User: The target is a bacterial DUF1971 domain-containing protein: MDRHDRPQPYASSPVFDQHNLPDALRREHRTKPGVWGVVRALDGHIRLCFSDGSPDQHVAPGAPGLLLPDQPHWVYPSEAFRMQVDFYDIAPDMKTISADIAS

The starting design is a 71-residue minibinder: QDEYFDEEREYDSWFIDAKSPEELVREAEEIKRYLERKARERGKKLRLRIEIWRVDNFYYLFADYYFEDLQ

Computed backbone of the complex, before any changes:
């Protein structure tokens, strides 16, 4: 559990909800080149959809989603939700992130 | 930043974060310049929308575009 072996996000989005989510995120888009996104649901749930043949990811509290660099995607959230995206410039450790959220 | 774009795409959308407004403007200008060049090369009109968001001291840019026929 050495901290310099664990990737850290360099930035996070604001908390998005059903009132402030930009329409652009509901349409196919991708992150900045070389950037992963980790999608966390604070409330409700979000379906992450992909056009590259990847299966939908069902994001909920305790079950974060992963966006790869150069991977087109969009979000289809529940009617009420709160979500936040953490941005990484190195591959995130999803096992550690999922475990931390579940604890 | 030519790796942003797939040359075969007629549309795309980007979510881009920045640590400063100056970096955000640079990113937006690079995107616009690249897409205008590609539109000219293809004989198409560029339709580009850029939205800028600020939350506290963090800046985010949403860009979407498509190429359309001139006629």
């Amino acid at each position: 559990m050495d901290r310099h072996d664990r990737p850290q996000p360099y930035a996070s989005s604001p908390v998005f909800d059903q009132h402030n989510l930009p329409d652009a995120l509901r349409r196919e888009h991708r992150t900045k080149p070389g950037v992963w996104g980790v999608v966390r649901a604070l409330d409700g749930h979000i379906r992450l959809c992909f056009s590259d043949g990847s299966p939908d990811q069902h994001v909920a509290p305790g079950a974060p989603g992963l966006l790869l660099p150069d991977q087109p995607h969009w979000v289809y959230p529940s009617e009420a939700f709160r979500m936040q995206v953490d941005f990484y410039d190195i591959a995130p450790d999803m096992k550690t992130i999922s475990a931390d959220i579940a604890s | 930043q030519d790796e942003y774009f797939d040359e075969e795409r007629e549309y795309d959308s980007w979510f881009i974060d920045a640590k400063s407004p100056e970096e955000l403007v640079r990113e937006a200008e690079e995107i616009k310049r690249y897409l205008e060049r590609k539109a000219r090369e293809r004989g198409k009109k560029l339709r580009l929308r850029i939205e800028i968001w600020r939350v506290d001291n963090f800046y985010y840019l949403f860009a979407d575009y498509y190429f359309e026929d001139l006629q």

What is the site like?

Reply: The target offers nonpolar side chains such as Y10, P14, F16, P22, L25 and F87, a highly charged loop from R27 to P33, and the acidic D70. Every structure and binding effect here is computed, not measured. The starting design has no reliably predicted placement on the target.

User: Tell me whether the swap D17→P affects binding.

Reply: It doesn't appear to; predicted binding is about the same. The proline, in the binder's first strand, rests against target Y10 and F87, but the starting design remains the running best.

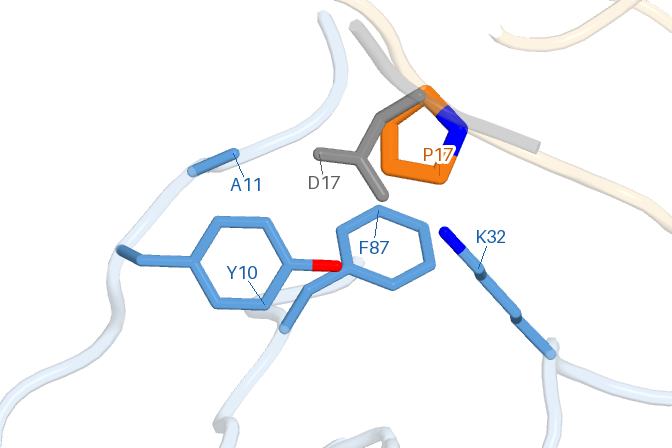
D17→P, with the old side chain gray, the new one orange, and target Y10, A11, K32 and F87 blue. Only one of the repeated predictions is pictured each time, with dashes for its possible hydrogen bonds; the text goes by what most predictions agree on, which may be fewer bonds.

User: True or false: with F58→K, the binder no longer binds as well as the running best.

Reply: False; it is predicted to bind about as well. The lysine, in the third strand, finds no lasting target contact, and the swap is set aside.

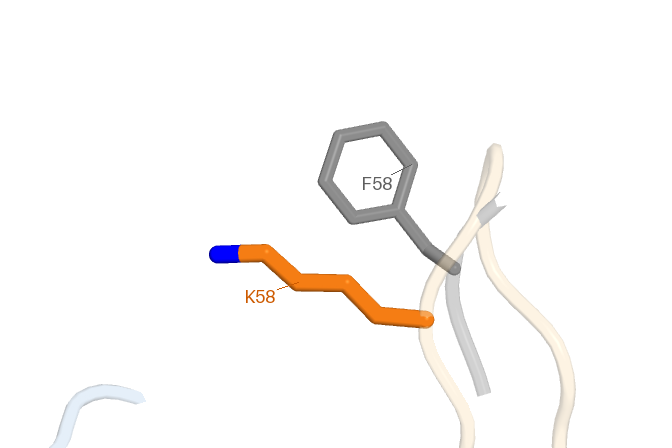
F58→K, with the old binder overlaid on the new pose and no target residue close enough to draw.

User: Is W14→L deleterious to binding?

Reply: No, it is modelled as neutral and is not kept. The binder's placement is uncertain with either residue at this first-strand position, so there are no contacts to interpret.

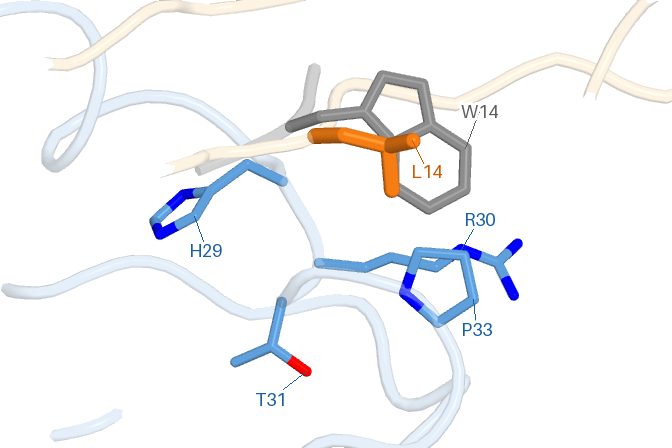
W14→L beside target H29, R30, T31 and P33.

User: Do D12→S, D17→P and Y60→F together affect binding?

Reply: They seem to: predicted binding improves, making this variant the running best. The binder now has a defined pose. Its first-strand S12 hydrogen-bonds to target R30, P17 lies against target A11 and F87, and third-strand F60 meets target S13, P14 and F16. Shedding two charges and a hydroxyl may suit this partly nonpolar surface, but no single swap can take the credit.

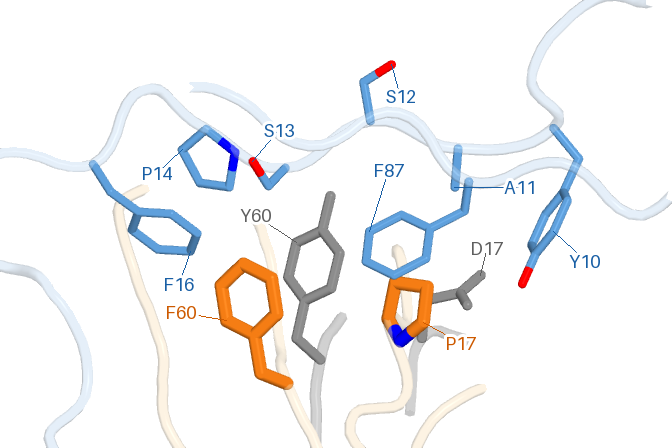
D17→P and Y60→F among target Y10, A11, S13, P14, F16 and F87.

User: True or false: F15→M weakens binding.

Reply: False; predicted binding is far better, and the swap carries forward. This first-strand methionine keeps phenylalanine's contacts with target L25, H29 and F87 and its backbone hydrogen bond to R30, though not the contact with F16. Binder W53 gains target D23 and A24, while binder S12 loses its bond to R30. A flexible nonpolar chain may fit here more easily than a rigid ring.

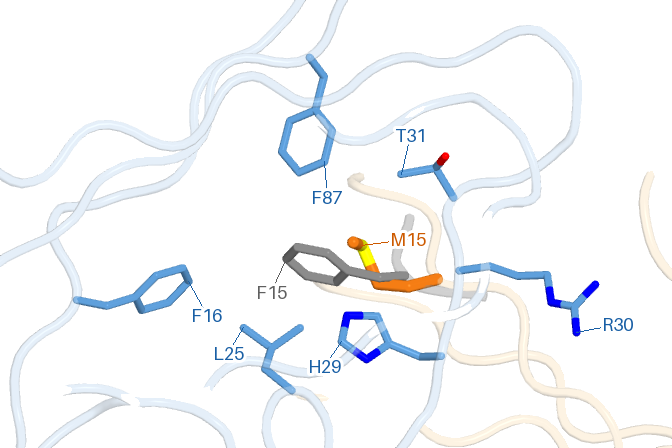
F15→M beside target F16, L25, H29, R30 and F87.

User: Is E27→Y deleterious?

Reply: Yes, strongly so in the prediction, and it is dropped. Binder E27, in the first helix, forms a salt bridge with target K32, whereas tyrosine only grazes that lysine. Losing the charge pair probably explains much of the cost.

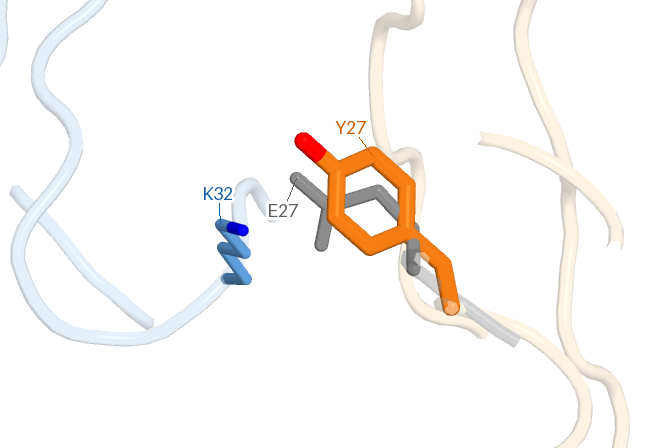
E27→Y beside target K32.

User: Tell me whether M15→Y affects binding.

Reply: It seems to: predicted binding weakens greatly, so methionine stays. The binder shifts, and tyrosine merely brushes target K32, giving up the contacts with L25, H29 and F87 and the backbone bond to R30. Since phenylalanine can occupy this spot, the added hydroxyl may be too bulky or polar for it.

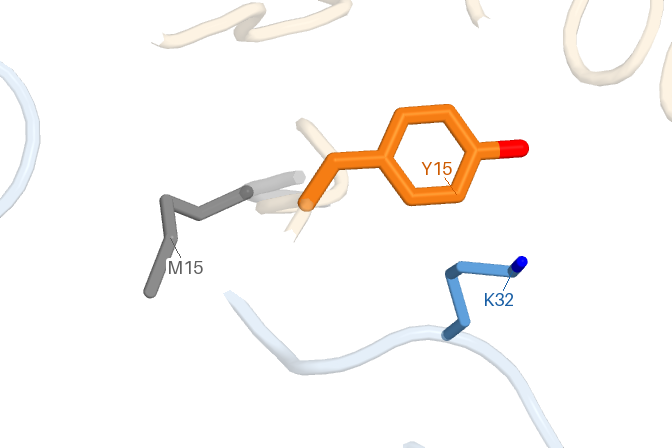
M15→Y near target K32, with the old binder overlaid on the new pose.

User: True or false: with W14→Y, the binder binds less well than the running best.

Reply: False; it is expected to bind far better and becomes the running best. Tyrosine retains tryptophan's contacts with target R30 and K32 and its hydrogen bond to D70, trading P33 for packing against T31 and D70. Binder Y11 and S12 gain hydrogen bonds to target R27 and E28, respectively. The smaller ring may let the strand settle along this loop.

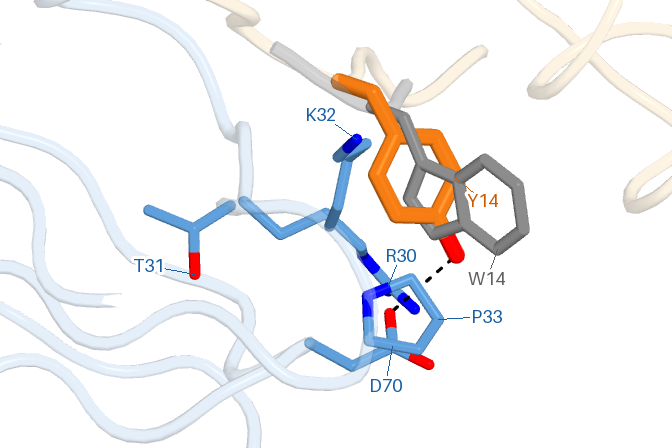
W14→Y beside target R30, T31, K32, P33 and D70.

User: Is Y14→Q deleterious?

Reply: Yes, computed binding is far weaker, so tyrosine stays. Glutamine still hydrogen-bonds to target D70 but loses T31 and K32, and the bonds to target R27 and E28 disappear. Reaching D70 is apparently not enough without a well-fitting ring.

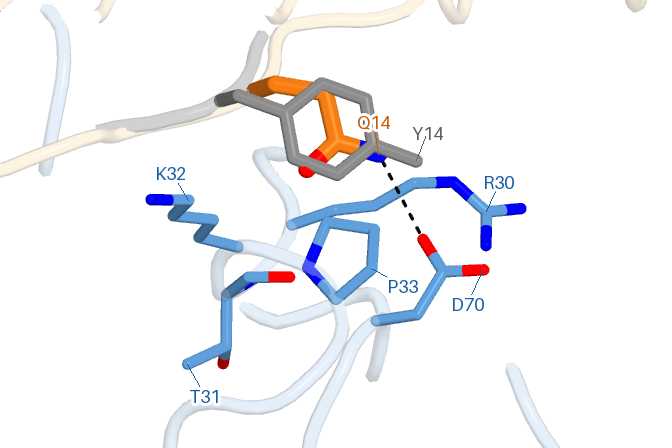
Y14→Q beside target R30, T31, K32, P33 and D70.

User: Does Y65→T affect binding?

Reply: It seems to: predicted binding falls sharply, and the swap is rejected. Binder Y65, in the third strand, only skims target R30, and threonine makes no stable contact, so direct contacts explain little. Hydrogen bonds to target R27 and E28 vanish elsewhere, suggesting that the tyrosine supports the binder's own shape.

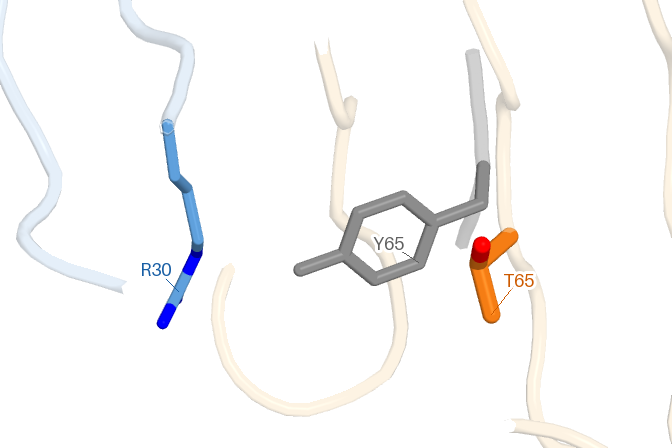
Y65→T near target R30.

User: True or false: Y11→E, S13→Q and P17→I together weaken binding.

Reply: True; this variant is predicted to bind far less well and is discarded. Glutamate in the binder's loop loses Y11's hydrogen bond to target R27. In the first strand, Q13 preserves serine's contact with target H29 and backbone bond to R30, while I17 keeps target F87 but exchanges Y10 and A11 for S13. Binder R9 also approaches the like-charged target R30. The blame cannot be pinned on one swap.

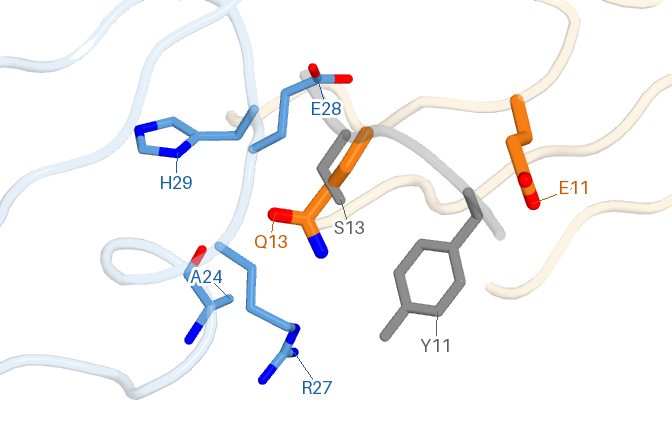
S13→Q and Y11→E beside target A24, R27, E28 and H29.

User: Is P17→Y deleterious?

Reply: Yes, severely in the model, so proline stays. Tyrosine touches target A11 and F87 but loses Y10, and binder Y14 comes away from target T31 and K32. Compact proline may seat the strand better than a large aromatic ring does.

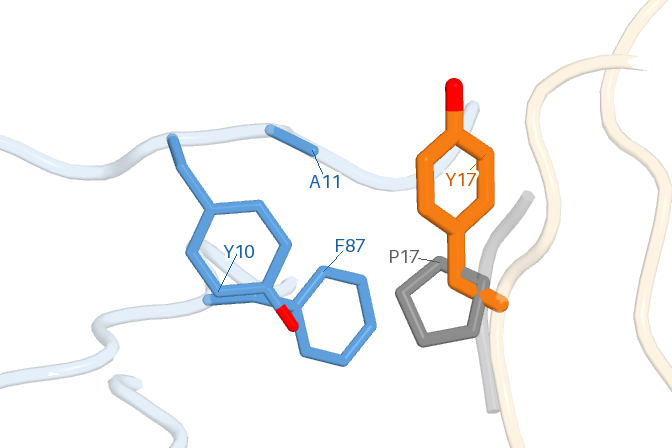
P17→Y beside target Y10, A11 and F87.

User: Tell me whether S12→Y in the binder affects binding.

Reply: It seems to: predicted binding weakens, and serine is retained. Its hydrogen bond to target E28 gives way to a glancing contact with R30, and binder Y11 loses its bond to target R27. A small polar residue seems better suited beside this loop.

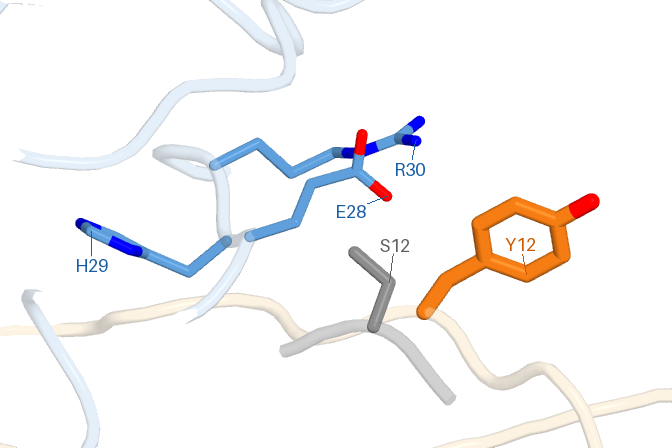
S12→Y beside target E28, H29 and R30.

User: True or false: F58→K, made on the current running best, weakens binding.

Reply: False; it is predicted to bind better now, and the swap is kept. Phenylalanine lies across target A11 through P14. Lysine still contacts target S13 and P14 and adds a hydrogen bond to the backbone of target S12. The same swap is neutral in the starting design, so its benefit probably requires an already seated binder.

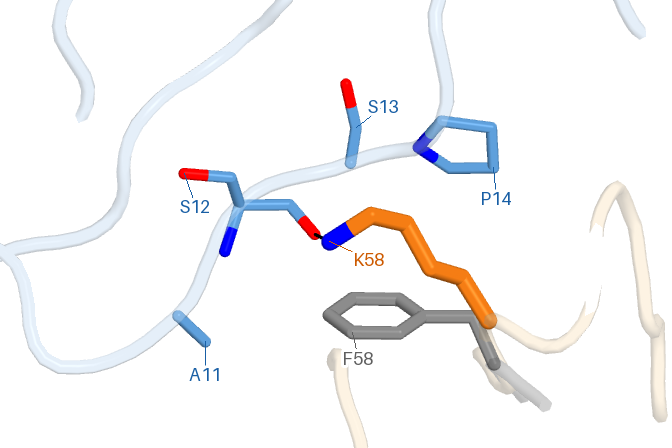
F58→K beside target A11, S12, S13 and P14.

User: Is W53→I deleterious?

Reply: Yes, it is predicted to be, and it is not kept. Both residues touch target P22 from the second strand, but with isoleucine, binder F60 loses P22 and binder M15 loses target F16. Other contacts form, so the cause is uncertain; tryptophan's broad ring may help position its neighbors.

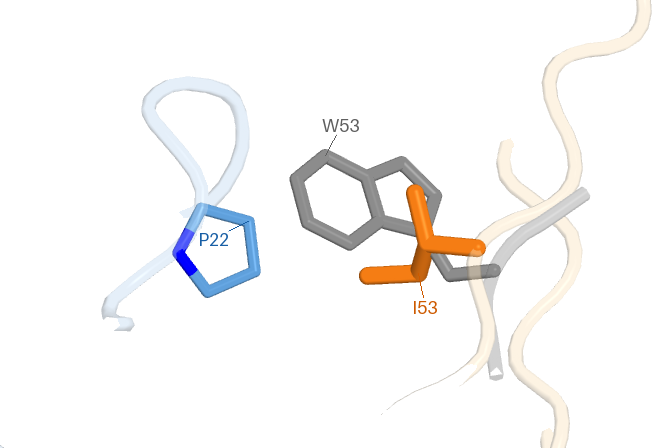
W53→I beside target P22.

User: Does K19→E affect binding?

Reply: It seems to: modelled binding weakens, so lysine stays. This binder loop residue has only a marginal contact with target Y10, and glutamate has no persistent one. Contacts with target F16 and P22 are lost elsewhere, but the link to the charge reversal is unclear.

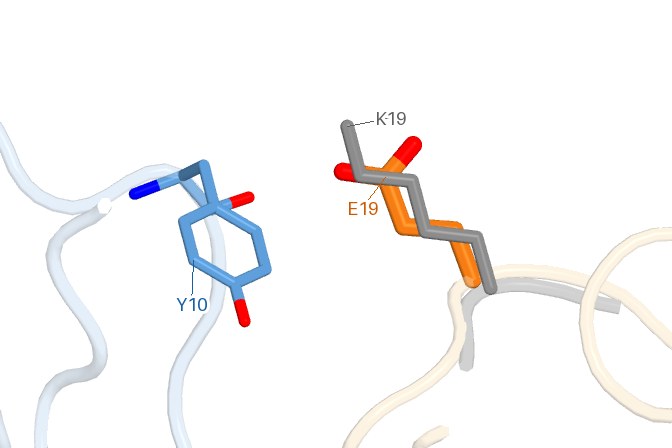
K19→E near target Y10.

User: True or false: with W53→E, the binder binds less well than the running best.

Reply: True; predicted binding is far weaker, and tryptophan remains. Glutamate loses target P22, as does binder F60, and binder M15 loses target F87. A charged group probably suits this proline's nonpolar ring even less than isoleucine does.

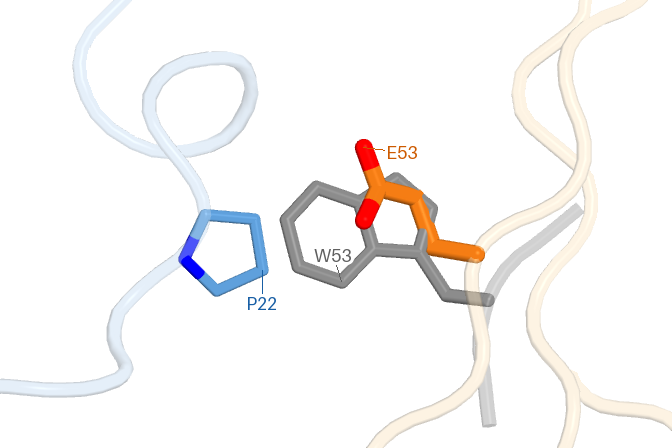
W53→E near target P22.

User: Which design is best overall?

Reply: The variant carrying D12→S, W14→Y, F15→M, D17→P, F58→K and Y60→F, which has a confidently modelled interface and far better predicted binding than the start: QDEYFDEEREYSSYMIPAKSPEELVREAEEIKRYLERKARERGKKLRLRIEIWRVDNKYFLFADYYFEDLQ

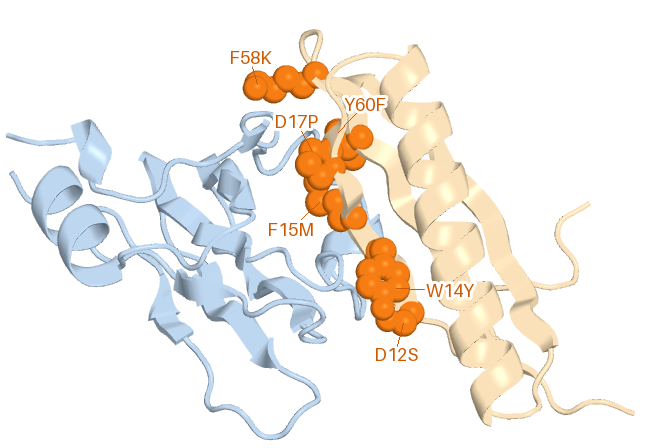
The final complex, with the target pale blue, the binder pale orange and side chains that differ from the start as orange spheres.

User: What does this target want from a binder?

Reply: The predictions favor a first strand whose backbone pairs with target E28 and R30. Along it, they favor a small polar S12, an aromatic Y14 that hydrogen-bonds to target D70, a flexible nonpolar M15 against target F16, L25 and F87, and a compact P17 against target Y10, A11 and F87.

Around that strand, they favor an acidic E27 opposite target K32, a broad W53 on target P22, and K58 reaching the backbone of target S12. Binder Y11 bonds to target R27, and binder F60 and F62 cover the nonpolar patch around target P22, though their separate contributions are untested.

They disfavor tyrosine at binder positions 12, 15, 17 and 27, glutamine at 14, and a smaller or acidic residue at 53. They also favor keeping binder K19 and Y65, despite how little either touches the target.